# Nanobody substitutions against a BrnT family toxin

The surface this nanobody covers combines an acidic helix face, the loop just after it, and a stretch near the N-terminus of the target, a bacterial BrnT family toxin. All structures and binding effects here are computed, not measured.

Target sequence: MLIERLIWDTWNRDHIAQHDVTPEEVEQVISNEYVFFPSYKGRVVVIGLTDTGRALHITLATHGVETYYVVTARVADRKERAYYQKYKDEQQEVSV

Starting nanobody, numbered sequentially along the chain: QVQLVESGGGLVQAGGSLRLSCAASGSIGTPLLMGWYRQAPGKQREVVATSTRGGRTNYADSVKGRFTISRDNDKNTVDLQMNNLKPEDTADYYCRARAEDSSGQYRSYWGQGTQVTVSS

In silico complex, binder last:
């Protein structure tokens, strides 16, 4: 999965700020090694680390060619961090 | 106008070495990511190695221990030292930088590619 661009607006910036996540942290995660898998409504979940090693769970919606809208982002929980550790060496292809 | 320029590709015998270099020109901030990607004929483009602004590096399993990425944030350059080359390393190699443009939006910039051919 290749992400060329993330779409930000005031709504999604304010939404992830409620989870103590910044757009910069999301941009760091997608600019690093991450795992991904499909979610409902054709959305994609990304799990990965920021530059400081903070694990995030990010939900994306397709918004064009290799362009995604950030639906939400939060700190990954214990099961999600385990999923990242298990699959970071065996990346699954989920986007078309 | 930002351009990435790759150099250092060519023909090399198996077991040999090459060093790829990439320089960003134009007005670009310090990239969050610089890295090398490759595409063989009829295959999807794949990640080879990446280096984050914070110094984290990542490698494809197929190149670990043979390839080394290095980055100069002052010059916005990224190099890939490729040792013990194998025929399966034959591909077009592309440099990528993910950085903030003048409007504050993050986007990817790609080079035009440099061909690496490893003969058996």
């Amino acid at each position: 999965m290749l992400i060329e661009r993330l779409i930000w607006d005031t709504w999604n910036r304010d939404h992830i700020a409620q989870h103590d996540v910044t757009p910069e942290e999301v941009e760091q995660v997608i600019s690093n090694e991450y795992v991904f898998f499909p979610s409902y409504k054709g959305r994609v979940v990304v799990i990965g680390l920021t530059d400081t090693g903070r694990a995030l769970h990010i939900t994306l919606a397709t918004h064009g060619v290799e362009t995604y809208y950030v639906v939400t982002a939060r700190v990954a929980d214990r099961k999600e961090r385990a999923y990242y550790q298990k699959y970071k060496d065996e990346q699954q292809e989920v986007s078309v | 106008q930002v351009q990435l320029v790759e150099s250092g590709g060519g023909l090399v015998q198996a077991g040999g070495s090459l060093r790829l270099s990439c320089a960003a020109s134009g007005s670009i901030g310090t990239p969050l990511l610089m890295g090398w990607y490759r595409q063989a004929p009829g295959k999807q483009r794949e990640v080879v190695a990446t280096s984050t602004r914070g110094g984290r590096t990542n490698y494809a399993d197929s190149v670990k221990g043979r390839f080394t990425i290095s980055r100069d944030n002052d010059k916005n350059t990224v190099d890939l030292q490729m040792n013990n080359l194998k025929p399966e390393d034959t591909a077009d190699y592309y440099c990528r930088a993910r950085a903030e443009d003048s409007s504050g939006q993050y986007r990817s910039y790609w080079g035009q590619g440099t061909q690496v051919t490893v003969s058996s």

At the outset, binder L32, L33, R53, R98 and Y106 meet the target helix at E24, E27, Q28, I30 and S31. Binder T52 and N58 touch target N32, while R96, R98, S108 and W110 reach the target's L2, I3 and E4. Substitutions always refer to the binder, and each variant is built on the running best.

## R53Q + R98E

Predicted affinity following R53Q + R98E turns out far lower. R53 in CDR2 forms a salt bridge with target E24. R98 in CDR3 forms one with E27, packs against I30, and hydrogen-bonds to S31 and the E4 backbone. The variant has no reliable pose, plausibly because it removes both bridges and brings an acid to an acidic surface.

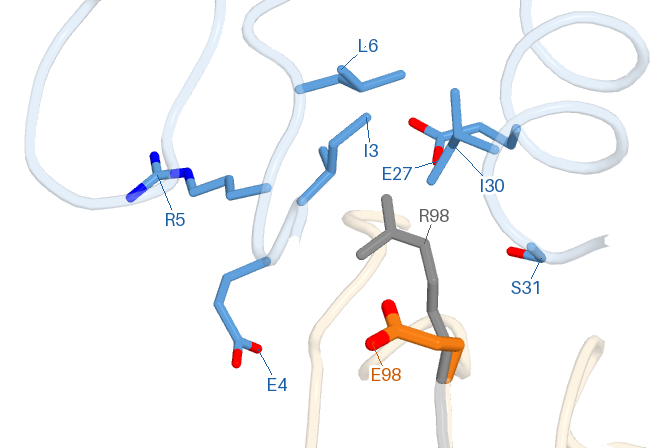
R98E overlaid on the earlier pose near target E4, E27, I30 and S31, with the old side chain gray, the new one orange and target residues blue. Dashes in these pictures mark polar contacts in a single prediction; the text goes by what most predictions agree on, which may be fewer bonds.

## L33S + E100R

L33S + E100R is expected to improve binding. In CDR1, S33 keeps the leucine's contact with target S31 and adds a hydrogen bond to its backbone. In CDR3, E100 has no stable partner, whereas R100 forms a salt bridge with target E24, which binder Y106 now also packs against. The charge reversal suits this acidic patch, though either substitution could be responsible. The variant becomes the running best.

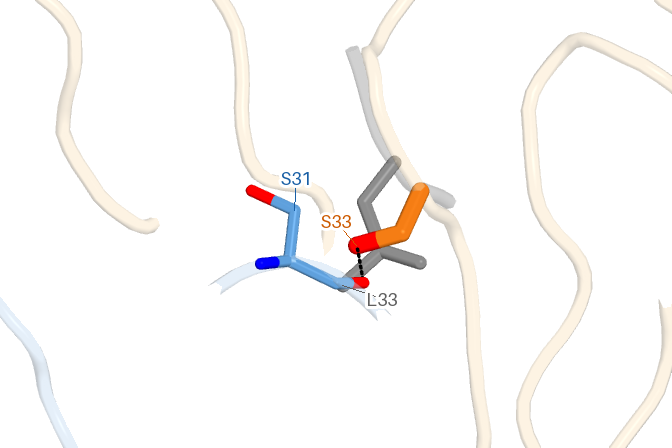
L33S beside target S31.

## L32Y + S33A

With L32Y + S33A, affinity for the target will probably fall sharply. L32 in CDR1 rests against target E27, Q28 and S31, where tyrosine may be too bulky. Alanine also lacks the hydroxyl of S33, which hydrogen-bonds to the S31 backbone. No dependable pose emerges, and the pair is dropped.

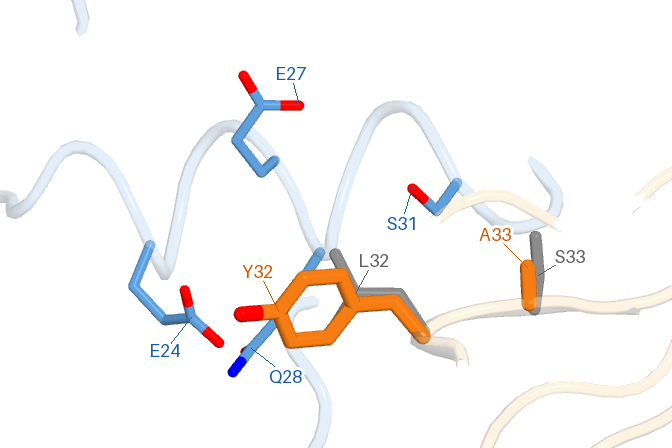
L32Y + S33A overlaid on the earlier pose, with target E27, Q28 and S31.

## S33E + R98H

What S33E + R98H does to modelled binding is weaken it greatly. Histidine is shorter than arginine and mostly neutral, so it is unlikely to preserve the salt bridge to target E27. Glutamate adds negative charge beside target S31. The variant's placement is too uncertain to assign new contacts.

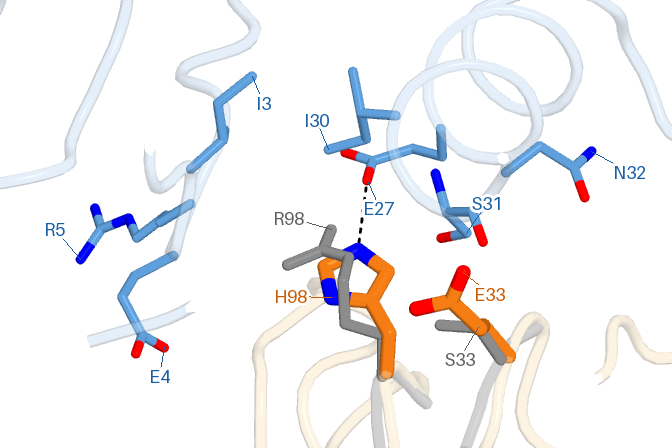
S33E + R98H near target E4, E27, I30 and S31.

## S33Y + R98H

With the running best as the baseline, S33Y + R98H sharply lowers predicted affinity. A large ring replaces the serine touching target S31, and again there is no reliable pose. Two different partners at position 33 give the same result, which casts suspicion on H98 without isolating it.

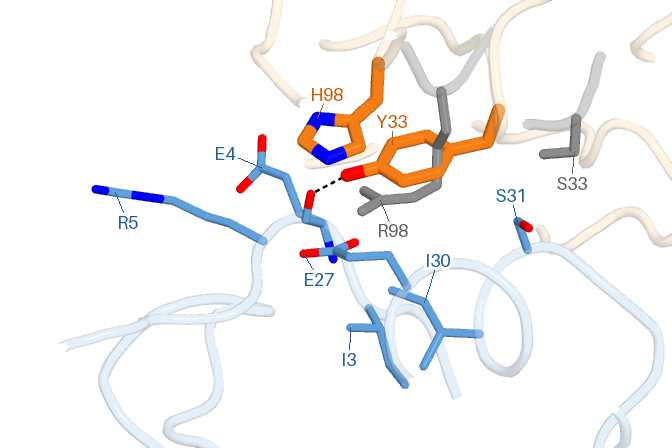
S33Y + R98H near target E27, I30 and S31.

## R53Y + R96H

Computed affinity following R53Y + R96H turns out far lower. In the running best, R53 bridges to both E24 and D51 of the target, and R96 in CDR3 hydrogen-bonds to the I3 backbone. Losing two positive charges against an acidic site may be why the variant cannot be placed with confidence.

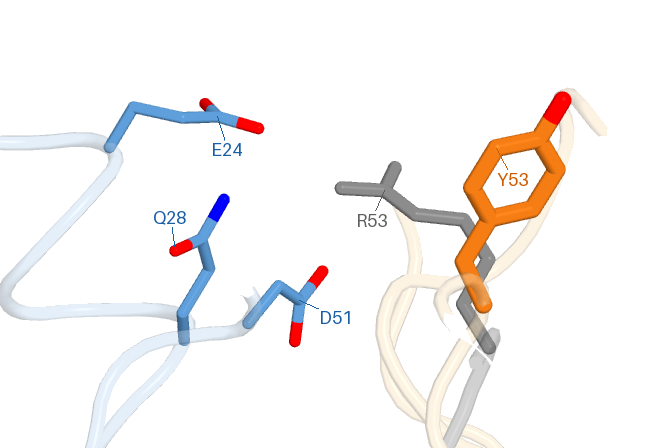
R53Y near target E24, Q28 and D51.

## L32Q + R53F + R96W

L32Q + R53F + R96W is expected to weaken binding severely. The leucine lying on the target helix turns polar, and aromatic rings replace the arginines that reach E24, D51 and the I3 backbone. With three contact residues changed and no trustworthy pose, the cost cannot be apportioned.

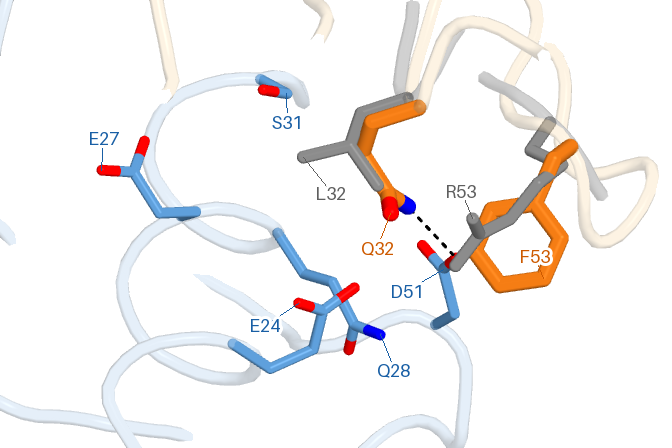
L32Q + R53F near target E24, E27, Q28, S31 and D51.

## L32I + R53S + R98L

With L32I + R53S + R98L, affinity will probably drop steeply. Isoleucine keeps position 32 hydrophobic but changes its shape against the helix. Serine and leucine cannot replace the arginines' salt bridges to target E24, D51 and E27, a plausible reason why no convincing pose remains.

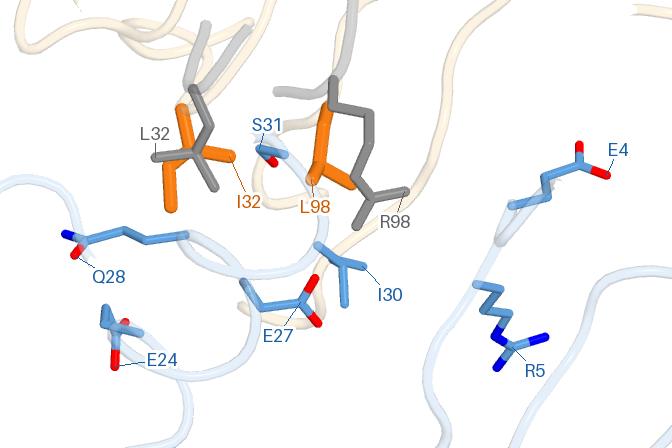
L32I + R98L near target E27, Q28, I30 and S31.

## S33L + R98Y + D101S

What S33L + R98Y + D101S does to predicted binding is strengthen it. Y98 gives up the arginine's salt bridge and its hydrogen bonds to target E4 and S31. Instead it hydrogen-bonds to E27 and packs against E27 and I30, so a positive charge appears dispensable here. Binder S108 gains packing against target E4.

The restored L33 loses serine's hydrogen bond and only grazes S31. Position 101 in CDR3 has no lasting contact before or after, though removing an acid may ease repulsion. All three substitutions carry forward, with their separate shares unknown.

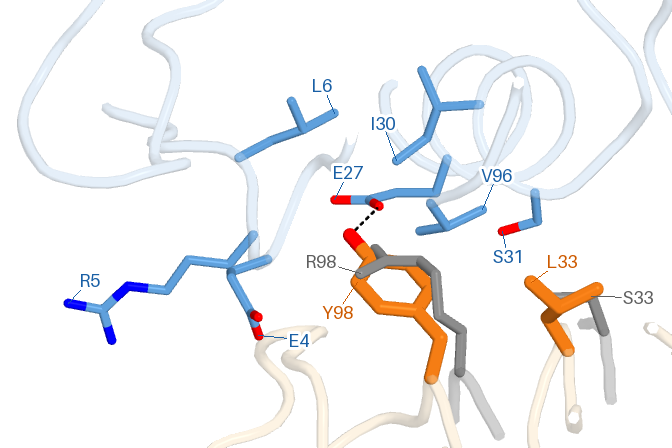
S33L + R98Y near target E27, I30, S31 and V96.

## L33S + G54S

Against the new running best, L33S + G54S greatly lowers modelled affinity. Both leucine and serine at 33 only brush target S31, and position 54 in CDR2 has no stable contact either way. The contacts do not explain the loss. L33S was part of an earlier gain, so its effect may depend on context, or the loop may need glycine's flexibility at 54.

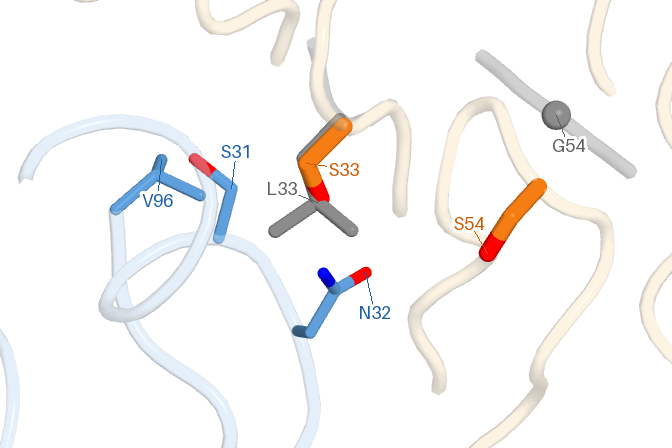
L33S + G54S near target S31, N32 and V96.

## R53S + Y98L

Predicted affinity following R53S + Y98L turns out much lower. Serine cannot form R53's salt bridges to target E24 and D51. Leucine might still touch I30, but it cannot supply tyrosine's hydrogen bond to E27. The variant has no dependable pose.

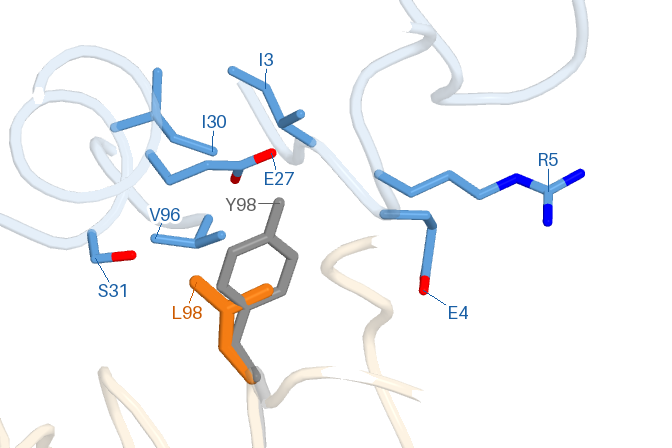
Y98L overlaid on the earlier pose, with target E27, I30 and S31.

## L32P + L33F

L32P + L33F is expected to weaken binding greatly. Proline shortens the side chain lying on target E27, Q28 and S31 and constrains the CDR1 backbone. Phenylalanine adds bulk where L33 only skims S31. A reshaped loop could explain why the placement becomes uncertain.

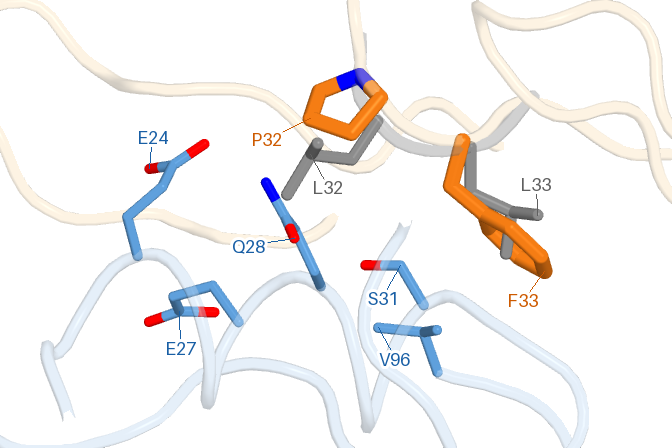
L32P + L33F overlaid on the earlier pose, with target E27, Q28, S31 and V96.

## L33E + Y59M + Y98K

With L33E + Y59M + Y98K, affinity will probably decrease sharply. L33 and the CDR2 residue Y59 make only marginal contacts, with target S31 and Q92 respectively. Lysine could in principle pair with E27, but it lacks the ring that covers E27 and I30, and E33 brings an acid near the helix. No reliable pose results.

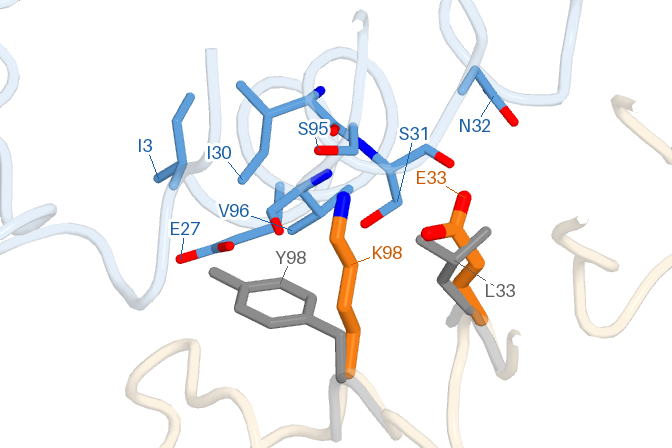
L33E + Y98K overlaid on the earlier pose, with target E27, I30, S31 and V96.

## L33R + Y59M

What L33R + Y59M does to computed binding is weaken it severely, leaving no credible pose. The old contacts with target S31 and Q92 are too light to explain this. Arginine may fit poorly at 33, or Y59 may support the nanobody's own structure.

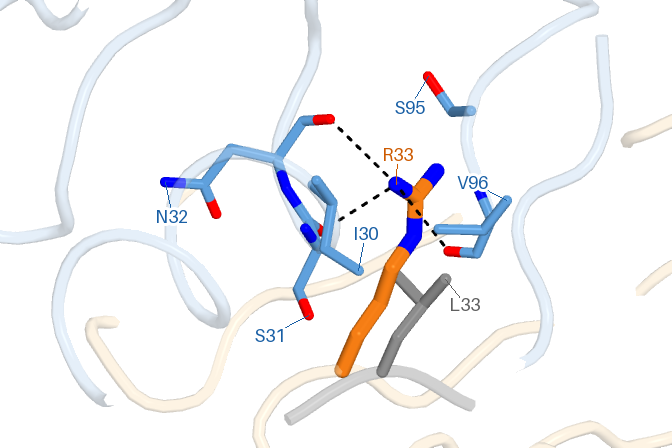
L33R near target I30, S31, N32 and V96.

## T52N + R100K

With the running best as the baseline, T52N + R100K raises predicted affinity. T52 in CDR2 only grazes target S31 and N32, whereas the amide-bearing N52 hydrogen-bonds to N32. K100 keeps the positive charge but trades the E24 salt bridge for a faint contact. The new hydrogen bond is the more apparent explanation, though it is not tested alone. Both substitutions enter the running best.

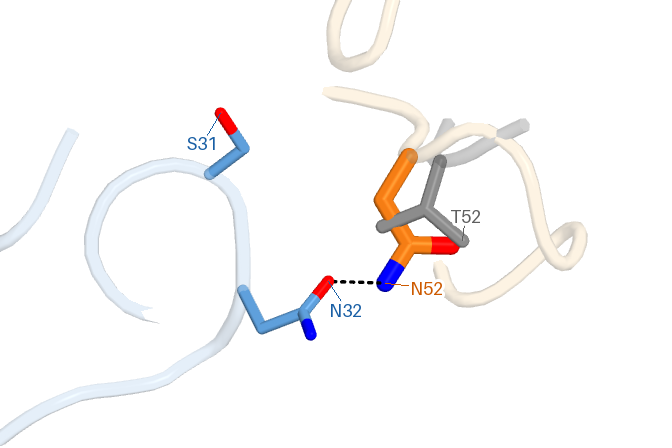
T52N beside target S31 and N32.

## L33F + R53G

Modelled affinity following L33F + R53G turns out lower. In the running best, L33 now packs against target V96, and R53 bridges to D51 alone. F33 packs against S31 instead, and G53 makes no lasting contact. Binder L32 also loses its packing with target Q28, as do Y37 and R96 with L2, suggesting that the wider interface loosens. The pair is not kept.

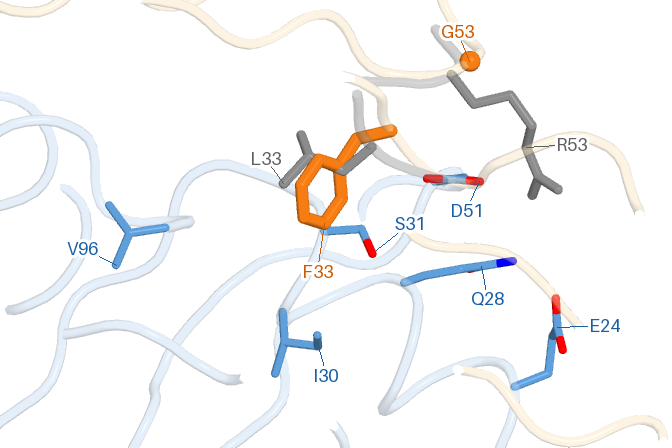
L33F + R53G near target Q28, S31, D51 and V96.

## L32G + S108Y

L32G + S108Y is expected to weaken binding drastically. Glycine removes the side chain covering target E27, Q28 and S31. S108 in CDR3 sits tightly against target E4, hydrogen-bonding to its backbone and side chain, and tyrosine may not fit there. With both patches altered, no reliable pose is found.

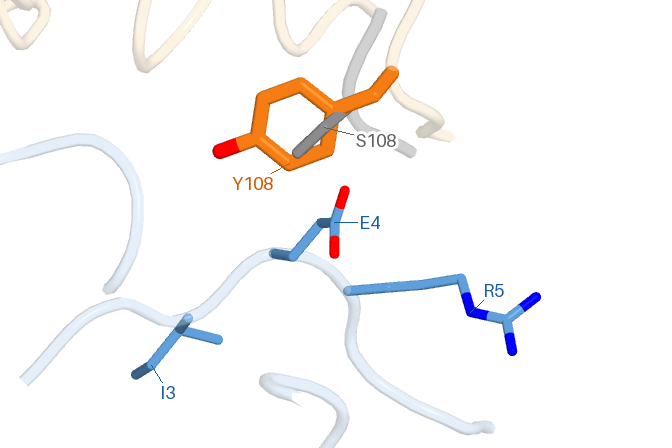
S108Y near target I3, E4 and R5.

## R53L + Y59N + Y98F

With R53L + Y59N + Y98F, affinity will probably fall a long way. Leucine cannot form the salt bridge to target D51, and Y59 had only a glancing contact with E93. Phenylalanine keeps the ring at 98 but lacks the hydroxyl for bonding to E27. The pose is uncertain, and the hydroxyl's own value remains unresolved.

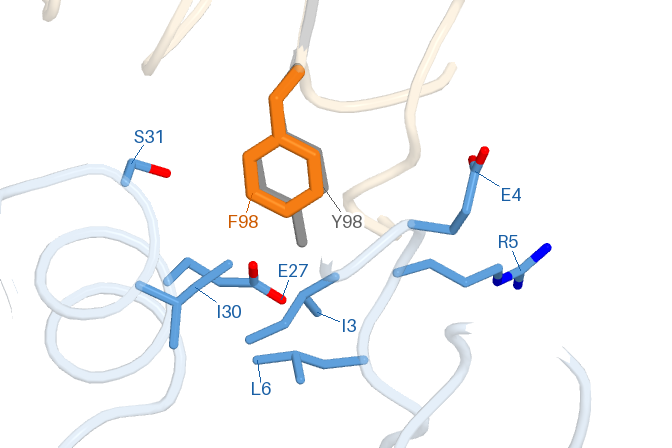
Y98F overlaid on the earlier pose, with target E27, I30 and S31.

## The best design and what the target favors

The best design comes from the T52N + R100K variant and differs from the start by T52N + R98Y + E100K + D101S. It has a confidently modelled interface and is predicted to bind far better than the starting nanobody.

Best design: QVQLVESGGGLVQAGGSLRLSCAASGSIGTPLLMGWYRQAPGKQREVVATSNRGGRTNYADSVKGRFTISRDNDKNTVDLQMNNLKPEDTADYYCRAYAKSSSGQYRSYWGQGTQVTVSS

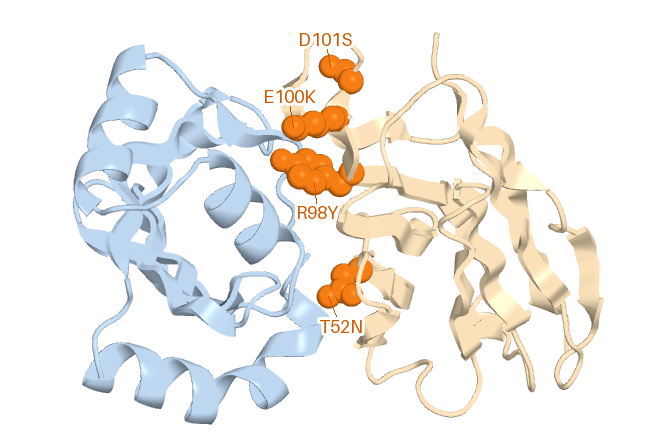
The whole final complex, with the target pale blue, the binder pale orange and side chains that differ from the start as orange spheres.

On the target helix, the predictions favor side chains that pack, ideally with a hydrogen-bonding tip: binder Y98 against E27 and I30, Y106 against E24 and E27, and L32 against E27, Q28 and S31. Binder L33 adds hydrophobic contact with target V96.

At the target's N-terminus, they favor keeping a small polar S108 against E4, R96 bonded to the I3 backbone, and the framework aromatics Y37 and W110 against L2, with W110 also engaging E4. In CDR2, they favor an amide at 52 for target N32 and arginines at 53 and 56 for target D51 and E33. Removing the acids at binder positions 100 and 101 accompanies predicted gains, and binder D61 near target E93 remains an untested like-charge pairing.

The predictions argue against replacing L32 or R53, putting charged or aromatic residues at 33, or using anything tried at 98 other than tyrosine or arginine. Every variant combines several substitutions, so these preferences rest on recurring patterns, and actual binding remains unknown.